Engineer: The target is acyl carrier protein from Fulvivirga: MSATKANYLDEVKNILTDVGIESTSITEDSNLARDLGLDSLDLTDLMMRLEVKFGIQVNDLDAQQLATVEDVVNYLDKNLG

The starting antibody Fv, with each chain numbered sequentially, is: VH: QVQLVQSGAEVKKPGSSVKVSCKASGGSISSYLISWVRQAPGQGLEWMGWIFRSFNVINYAQKFQGRVIITADESSNTAYMELNSLKSEDTAVYYCAKSPEIFSGGGRRSVFPALDIWGQGTMVTVSS VL: DIVLTQTPLSLPVSLGDQASISCRSSQSLVNNNGDNYLHWYLQKPGQSPKLLIYKASNRASGVPDRFSGSGSGTDFTLKISRVEAEDLGVYFCSQSLGPFPITFGAGTKLELK

Predicted structure:
């Protein structure tokens, strides 16, 4: 994992911890809904937090494709560089 | 209905600090994405940073990193911008401004980082 | 940082004229949604900026329909179909595409001949 992706992973973990997910439960393979227990409202909140944290906009179609922590990290890496 | 009211004008000496307040009415400061933007006399607009208190997110423009501190106090419904180590080139009107929230076609809430409501501005003059 | 270049910097008009202001961006302002994250503000003398147009072409609440925005990608235009005295002031374009910082054009002063 590149240093940039590792930084995004840390930021995503911090956001998930802020919404109440135990940090030791979070891995790159973690499914946001199934493994971490985020419902649709939680996922909406997560997307808004990413938008504010990184100064970006995540469209609905892209948001639907972000199933795992790794998907979010890769999305940030692709869209922020 | 939402209003942002800022503290009054200040005259400061070089090397000192200034703290400008921005009080919200018609809504909770913690629910808004609040930016600070400055304008030197006869010049354009310069974004300094923003805060979203509910998410504990604060971002600074690189130019101001290390000199600016942006905070918000929910109990007084007020955001603050503190600029340290003032120089004469920091003479400007300082604005707070909020961004609107938008719902997408899927019902997803998003912040839209245009600046729809502005405070009246606070003139800060830095002179020896 | 994304640089916005406005032309002209000064636009003398007579009341009732059409006016056209250009904003050119150093990079495309289209996001993944297809939206253009370019906005227009008016700052009247002695006042705070006021949002006129957001996402290139949408009028903000209370803005008269004589104001219209157009353009996509890197080239954007604000038009005023019939200039009124209350329209005089400095017009700024701004981008909020991301990532940071938000940036502004240098402004176009709309003033009487």
């Amino acid at each position: 994992m590149s240093a940039t992706k590792a930084n995004y992973l840390d930021e995503v973990k911090n956001i998930l911890t802020d919404v109440g997910i135990e940090s030791t439960s979070i891995t790159e393979d973690s499914n946001l809904a199934r493994d971490l227990g985020l419902d649709s409202l939680d996922l909406t909140d997560l997307m808004m937090r990413l938008e504010v944290k990184f100064g970006i906009q995540v469209n609905d179609l892209d948001a639907q494709q972000l199933a795992t922590v790794e998907d979010v990290v890769n999305y940030l890496d692709k869209n922020l560089g | 209905q939402v209003q942002l009211v800022q503290s009054g004008a200040e005259v400061k000496k070089p090397g000192s600090s200034v703290k400008v307040s921005c009080k919200a009415s018609g809504g909770s400061i913690s629910s808004y994405l609040i930016s600070w933007v400055r304008q030197a006399p006869g010049q354009g607009l310069e974004w300094m940073g923003w805060i979203f208190r509910s998410f504990n997110v604060i971002n600074y423009a690189q130019k101001f990193q290390g000199r600016v501190i942006i905070t918000a106090d929910e109990s007084s419904n007020t955001a603050y911008m503190e600029l340290n180590s003032l120089k004469s080139e920091d003479t400007a009107v300082y604005y707070c401004a909020k961004s609107p929230e938008i719902f997408s076609g899927g019902g997803r809430r998003s912040v839209f980082p245009a600046l729809d409501i502005w405070g009246q501005g606070t003139m800060v003059t830095v002179s020896s | 940082d994304i640089v916005l270049t406005q032309t002209p910097l000064s636009l003398p008009v007579s009341l009732g004229d059409q006016a056209s202001i250009s904003c050119r961006s150093s990079q495309s302002l289209v996001n993944n949604n297809g939206d253009n994250y370019l906005h227009w503000y008016l700052q009247k003398p002695g006042q705070s900026p006021k949002l006129l147009i957001y996402k290139a072409s949408n009028r903000a609440s209370g803005v008269p329909d004589r104001f219209s925005g157009s353009g996509s990608g890197t080239d954007f235009t604000l038009k005023i179909s019939r200039v009124e005295a209350e329209d005089l002031g400095v017009y700024f374009c701004s981008q909020s595409l991301g990532p940071f910082p938000i940036t502004f054009g240098a402004g176009t002063k709309l003033e009487l001949k």

Analyst: Every structure and binding effect discussed here is a computational prediction, not a measurement.

Engineer: What does VH Val111→Ile, in CDR-H3, do?

Analyst: It is predicted to bind more tightly and becomes the working design. Valine rests against target Val52. Isoleucine keeps that contact and reaches target Met48, while its backbone hydrogen-bonds to target Glu51 and Gln57. The VH Gly105 backbone also gains a bond to target Asp60. The extra carbon probably fits this nonpolar helical patch more fully.

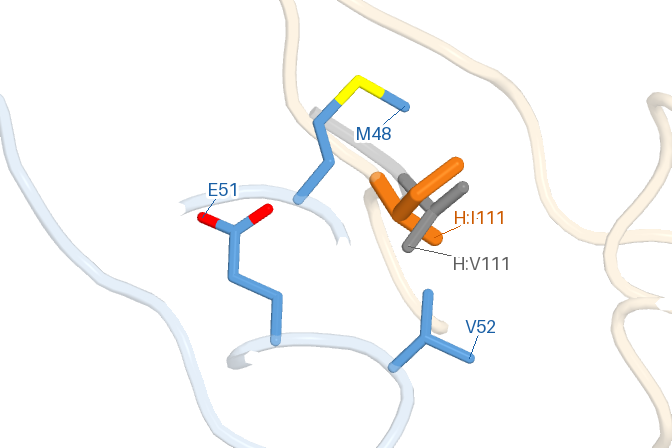
VH Val111→Ile, with the old side chain gray, the new one orange, and target Met48, Glu51 and Val52 blue. In every panel, a dashed line is a polar contact in that particular model; only those that persist from model to model count as bonds in the text.

Engineer: And next door, VH Phe112→Leu?

Analyst: The calculation favors it, so it joins the working design. Phenylalanine only grazes target Gln57, and leucine has no consistent contact with the target, so the contacts do not explain the gain.

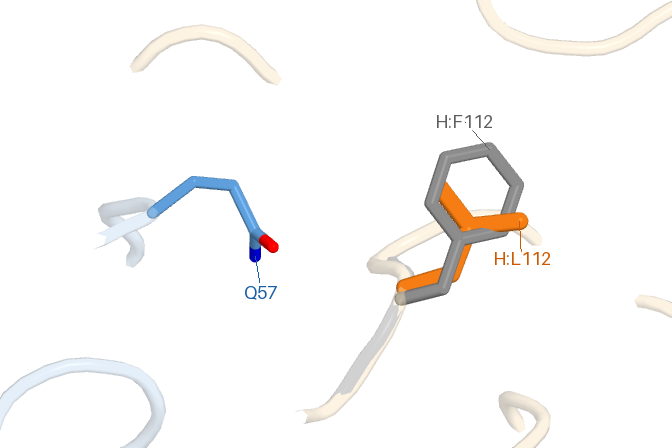
VH Phe112→Leu with target Gln57.

Engineer: How does VH Phe55→Met, in CDR-H2, fare?

Analyst: This variant is predicted to bind more weakly, and phenylalanine stays. The ring lies across target Met48, Arg49 and Val52. Methionine keeps the first two and adds a backbone hydrogen bond to Arg49, but loses Val52. A flexible chain seems to cover this helix face less well than a broad ring.

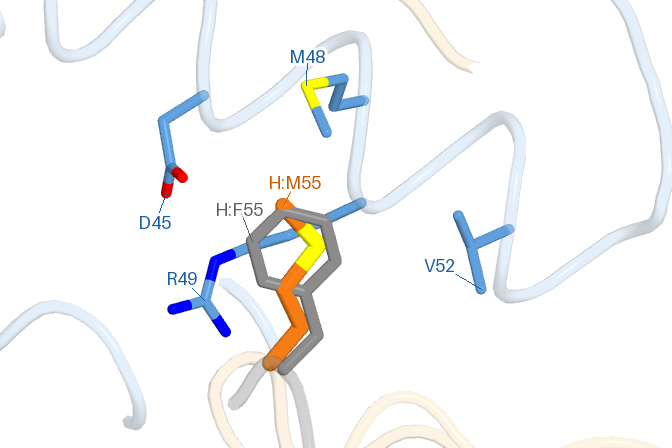
VH Phe55→Met with target Asp45, Met48, Arg49 and Val52.

Engineer: What about VH Gly105→Leu + VH Leu112→Ile, both in CDR-H3?

Analyst: The pair is disfavored by the calculation and dropped. Like glycine, VH Leu105 only brushes target Asp60, and VH Ile112 just reaches target Gln57. VH Phe52 gains packing against target Met48. These contacts offer no clear cause, and neither mutation can be blamed alone.

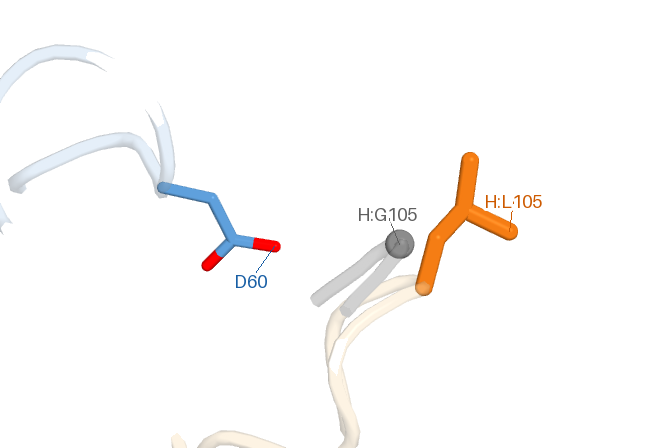
VH Gly105→Leu beside target Asp60.

Engineer: In the same loop, what comes of VH Arg108→Asn + VH Ser110→Lys?

Analyst: Weaker binding is predicted, so neither is kept. VH Arg108 packs against target Thr44 and Met47, forms salt bridges with Glu51 and Asp60, and hydrogen-bonds to the Val58 backbone. Asparagine offers only hydrogen bonds to target Thr44 and Asp60. VH Lys110 replaces serine's hydrogen bond to target Glu51 with a salt bridge and picks up the Val58 backbone, while VL Asn32 loses a bond to target Asn79. The pair apparently recovers only part of what arginine supplies.

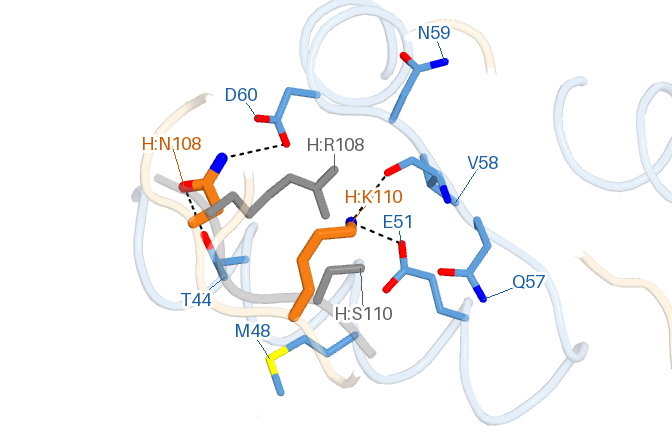
VH Arg108→Asn + VH Ser110→Lys with target Thr44, Glu51, Val58, Asp60 and their neighbors.

Engineer: Does VL Asn31→Ser, in CDR-L1, make a difference?

Analyst: Predicted binding is about the same, and the working design keeps asparagine. Both small polar side chains merely skim target Gln57, which suggests that neither contributes much.

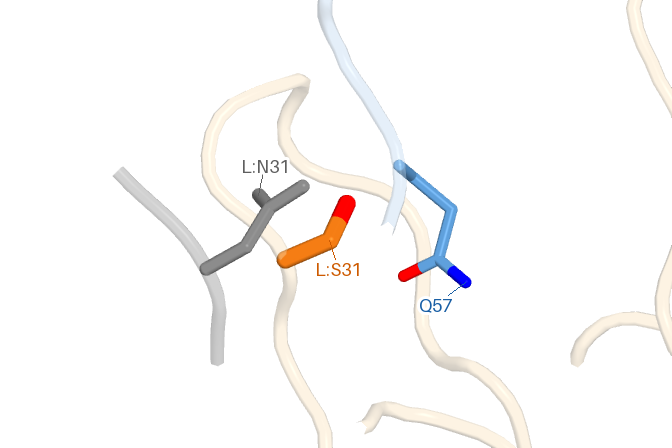
VL Asn31→Ser near target Gln57.

Engineer: What happens with VH Phe55→Ser?

Analyst: It is predicted to bind far more weakly and is set aside. Of the ring's partners, target Met48, Arg49 and Val52, serine retains only Arg49. VH Phe52 picks up target Met48, but VH Trp50 loses target Gly55. A small polar group probably leaves the nonpolar patch poorly covered.

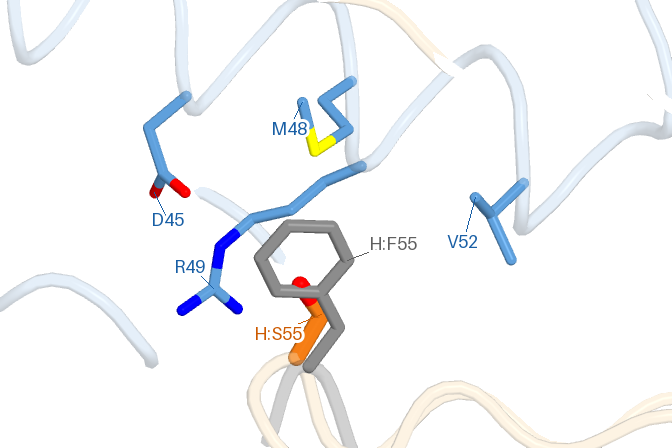
VH Phe55→Ser with target Asp45, Met48, Arg49 and Val52.

Engineer: And VH Ile111→Thr?

Analyst: The calculation strongly disfavors it, so isoleucine remains. In the working design, isoleucine sits against target Met48, with backbone hydrogen bonds to target Glu51 and Gln57. The variant cannot be placed reliably on the target, so its contacts are unknown. Threonine branches like valine and isoleucine, which makes its polar hydroxyl a plausible, though unconfirmed, cause.

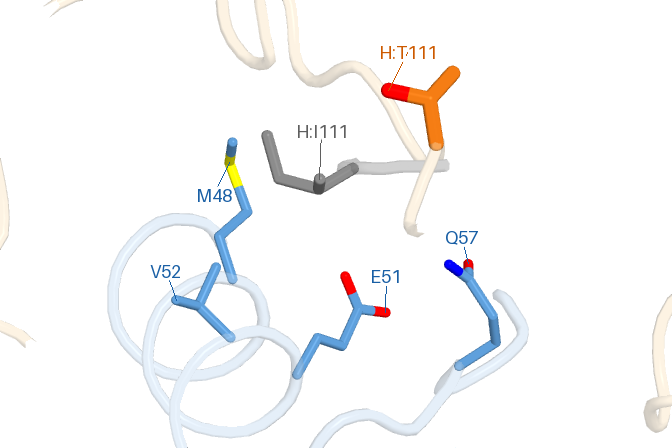
VH Ile111→Thr with target Met48, Glu51, Val52 and Gln57.

Engineer: How about threonine in CDR-H2, as VH Phe55→Thr?

Analyst: Much weaker binding is predicted, and the mutation is not kept. Like serine, threonine touches target Arg49 but gives up Met48 and Val52. New packing of VH Phe52 on target Met48 and of VL Phe100 on target Lys53 evidently does not compensate. Methionine, which retains Met48, costs less, suggesting that nonpolar coverage matters here.

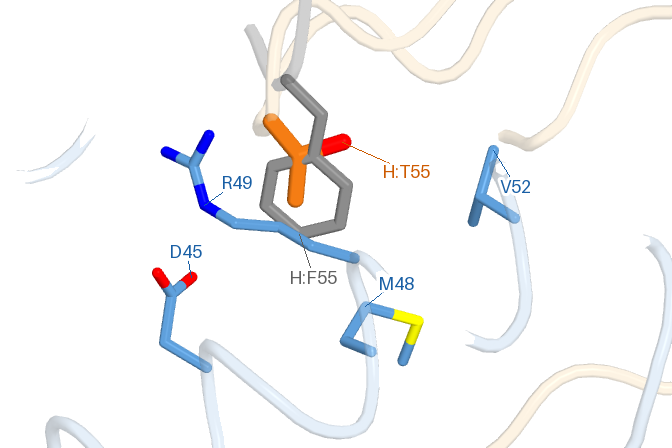
VH Phe55→Thr with target Asp45, Met48, Arg49 and Val52.

Engineer: What does VH Asn59→Thr + VH Arg108→Lys give?

Analyst: A variant predicted to bind far more weakly, so the working design stands. In CDR-H2, threonine preserves asparagine's hydrogen bond to the target Lys53 backbone. Lysine holds target Glu51 and the Val58 backbone but loses the Asp60 salt bridge and the packing on Thr44 and Met47. Hydrogen bonds also vanish from VH Ser104 and VH Gly106 to target Asp60, and from VH Ser110 to target Glu51. Arginine's broad guanidinium group may span both acids and organize the loop, though this pair does not isolate that effect.

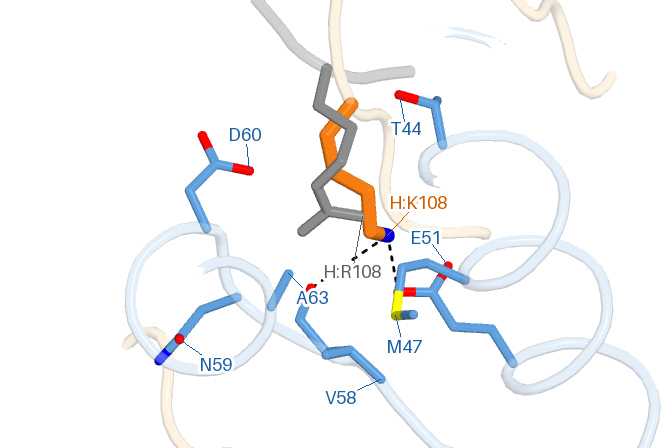
VH Arg108→Lys with target Thr44, Met47, Glu51, Val58, Asp60 and their neighbors.

Engineer: What is the effect of VH Ser110→Leu?

Analyst: It is heavily disfavored by the calculation, and serine stays. Serine's hydroxyl hydrogen-bonds to target Glu51, whereas leucine makes only glancing contact with target Met48, Glu51 and Gln57. The likely cost is replacing a carboxylate's polar partner with bulk that finds little to pack against.

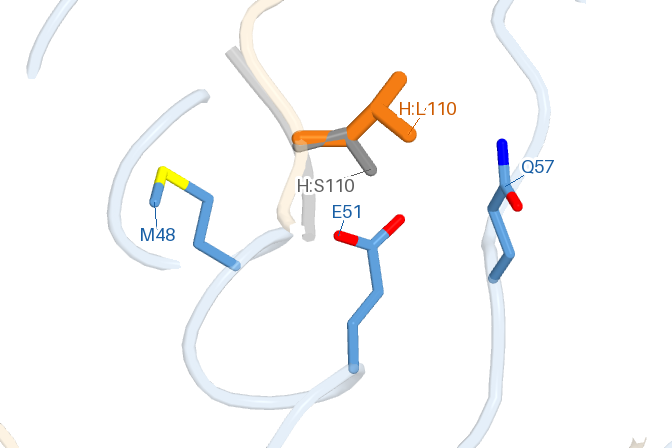
VH Ser110→Leu with target Met48, Glu51 and Gln57.

Engineer: And VH Ile102→Tyr + VH Ser104→Thr, also in CDR-H3?

Analyst: This variant is predicted to bind more tightly, and both mutations enter the working design. Isoleucine has no lasting target contact, while tyrosine lightly touches target Gln57. Threonine keeps serine's hydrogen bond to target Asp60, as both carry a hydroxyl. Such small changes do not clearly explain the gain or show which mutation provides it.

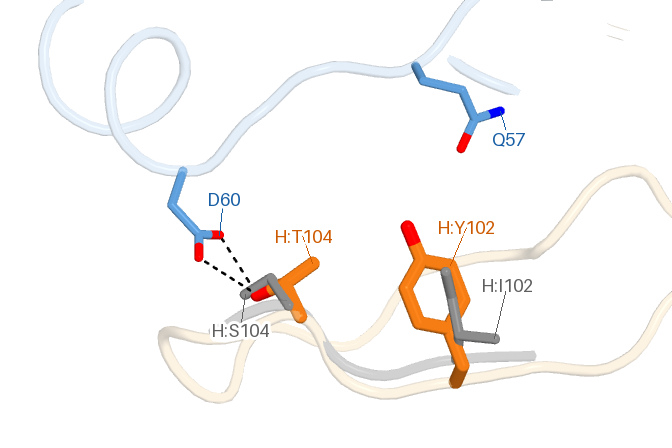
VH Ile102→Tyr + VH Ser104→Thr with target Gln57 and Asp60.

Engineer: How does VH Arg108→His compare?

Analyst: It is predicted to bind more weakly, so arginine is retained. Histidine still meets target Thr44 and Met47, trades Ala63 for Asn59, and hydrogen-bonds to Asp60 and the Val58 backbone. Elsewhere, VH Asn59, VH Arg109 and VH Ile111 gain contacts with target Val52, Thr44 and Glu51, respectively. But the salt bridges are gone, and a shorter, mostly neutral side chain probably suits the acidic site less well.

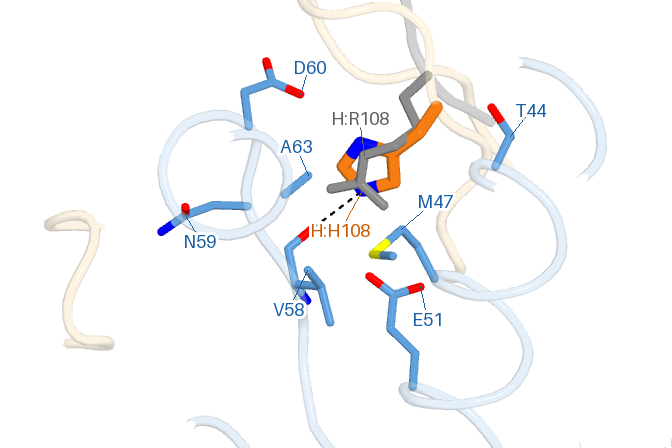
VH Arg108→His with target Thr44, Met47, Glu51, Val58, Asn59, Asp60 and Ala63.

Engineer: What about VH Gly106→Ser in that loop?

Analyst: The calculation shows essentially no change, and glycine stays. Serine keeps the backbone hydrogen bond to target Asp60 and adds a side-chain bond and packing there. The VH Gly105 backbone bonds to it too. Asp60 already has several partners, so more may add little.

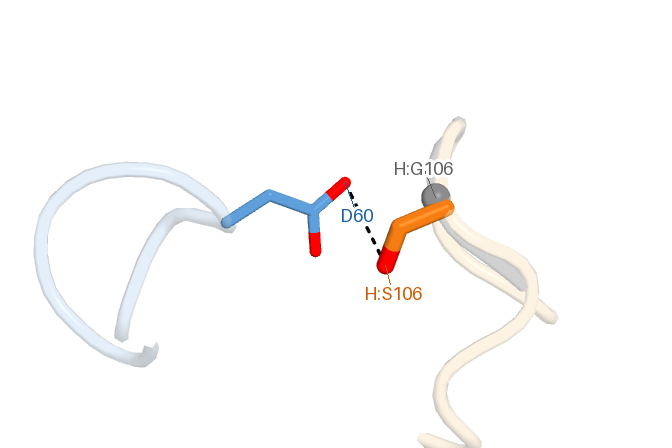
VH Gly106→Ser beside target Asp60.

Engineer: And with a CDR-H2 mutation, as VH Val57→Phe + VH Gly106→Ser?

Analyst: That combination is disfavored by the calculation and left out. Valine contacts target Val52 and Lys53, and phenylalanine extends to Ile15 and Arg49 as well. Serine again bonds to target Asp60, and VH Tyr102 engages target Gln57. However, VH Trp50 loses its packing on target Val52, and VH Arg108 loses target Ala63. Since the serine alone is neutral, the ring is the likelier cause, perhaps by displacing its neighbors.

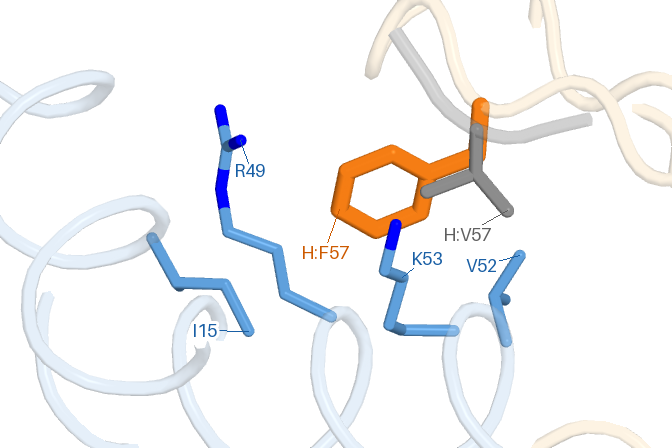
VH Val57→Phe with target Ile15, Arg49, Val52 and Lys53.

Engineer: What does VH Val57→Phe + VH Pro100→Arg do?

Analyst: Predicted binding is weaker, and neither is adopted. The ring adds target Arg49 to valine's contacts, and VH Thr104 and VH Gly105 gain contacts with target Asp60. Yet VH Phe55 loses target Val52, and VH Arg108 again loses target Ala63. Neither residue at VH position 100 holds a steady contact with the target. Crowding by the ring is again plausible, but removing proline could also alter CDR-H3.

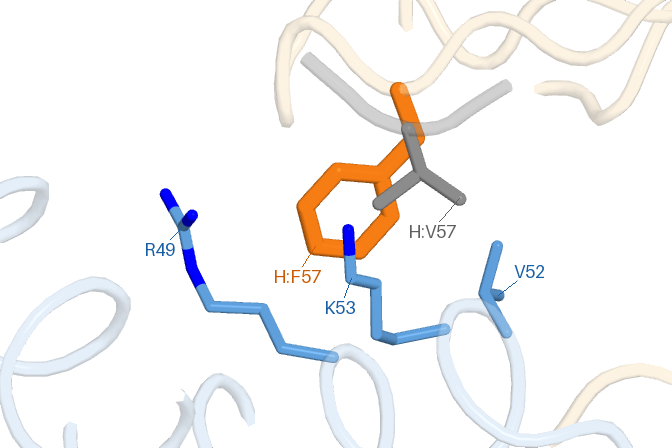
VH Val57→Phe with target Arg49, Val52 and Lys53.

Engineer: How does VL Phe100→Leu, in CDR-L3, fare?

Analyst: It is predicted to bind about equally well, so phenylalanine remains. The ring lies against target Phe54 and Gly55, while leucine keeps only Gly55, and VH Arg108 loses target Ala63. New hydrogen bonds may offset this, from VH Asn59 to the target Val52 backbone and from VL Asn32 to target Asn59 and Asp62.

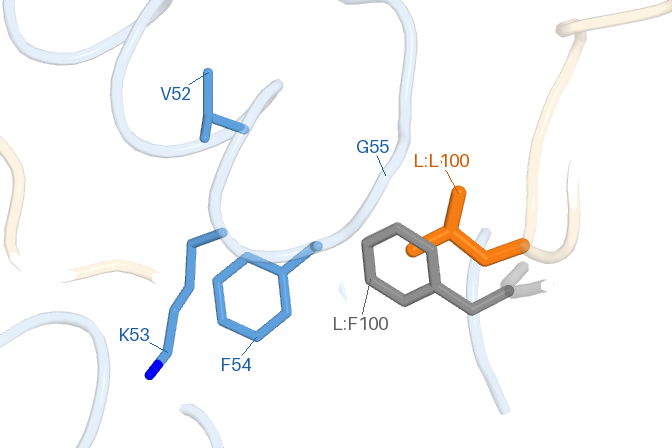
VL Phe100→Leu with target Val52, Lys53, Phe54 and Gly55.

Engineer: Which design comes out best overall?

Analyst: The one carrying VH Ile102→Tyr + VH Ser104→Thr + VH Val111→Ile + VH Phe112→Leu. It is predicted to bind far more tightly than the starting design, with a confidently modelled interface. Its sequence is: VH: QVQLVQSGAEVKKPGSSVKVSCKASGGSISSYLISWVRQAPGQGLEWMGWIFRSFNVINYAQKFQGRVIITADESSNTAYMELNSLKSEDTAVYYCAKSPEYFTGGGRRSILPALDIWGQGTMVTVSS VL: DIVLTQTPLSLPVSLGDQASISCRSSQSLVNNNGDNYLHWYLQKPGQSPKLLIYKASNRASGVPDRFSGSGSGTDFTLKISRVEAEDLGVYFCSQSLGPFPITFGAGTKLELK

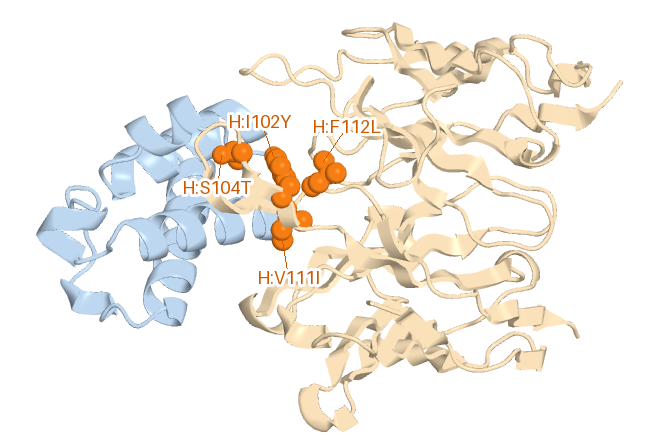
The whole final complex, with the target pale blue, the binder pale orange and side chains that differ from the start as orange spheres.

Engineer: So what does this target want from a binder?

Analyst: The predictions favor nonpolar cover over target Met48 and Val52, with phenylalanine at VH 55 and isoleucine at VH 111, supported by VH Trp50, VH Phe52 and a compact VH Val57. At target Glu51 and Asp60, they favor VH Arg108 bridging both acids, flanked by small hydrogen-bond donors: VH Ser110, VH Thr104 and the VH Gly106 backbone. Leucine at VH 112, and tyrosine at VH 102 together with VH Thr104, are favored for reasons the contacts leave open. The VL positions tried tolerate conservative changes.

The calculation argues against small polar residues at VH 55, threonine at VH 111, leucine at VH 110, replacing VH Arg108 and, probably, a bulky ring at VH 57. Added contacts alone do not ensure tighter predicted binding, especially when existing packing or salt bridges are lost in exchange.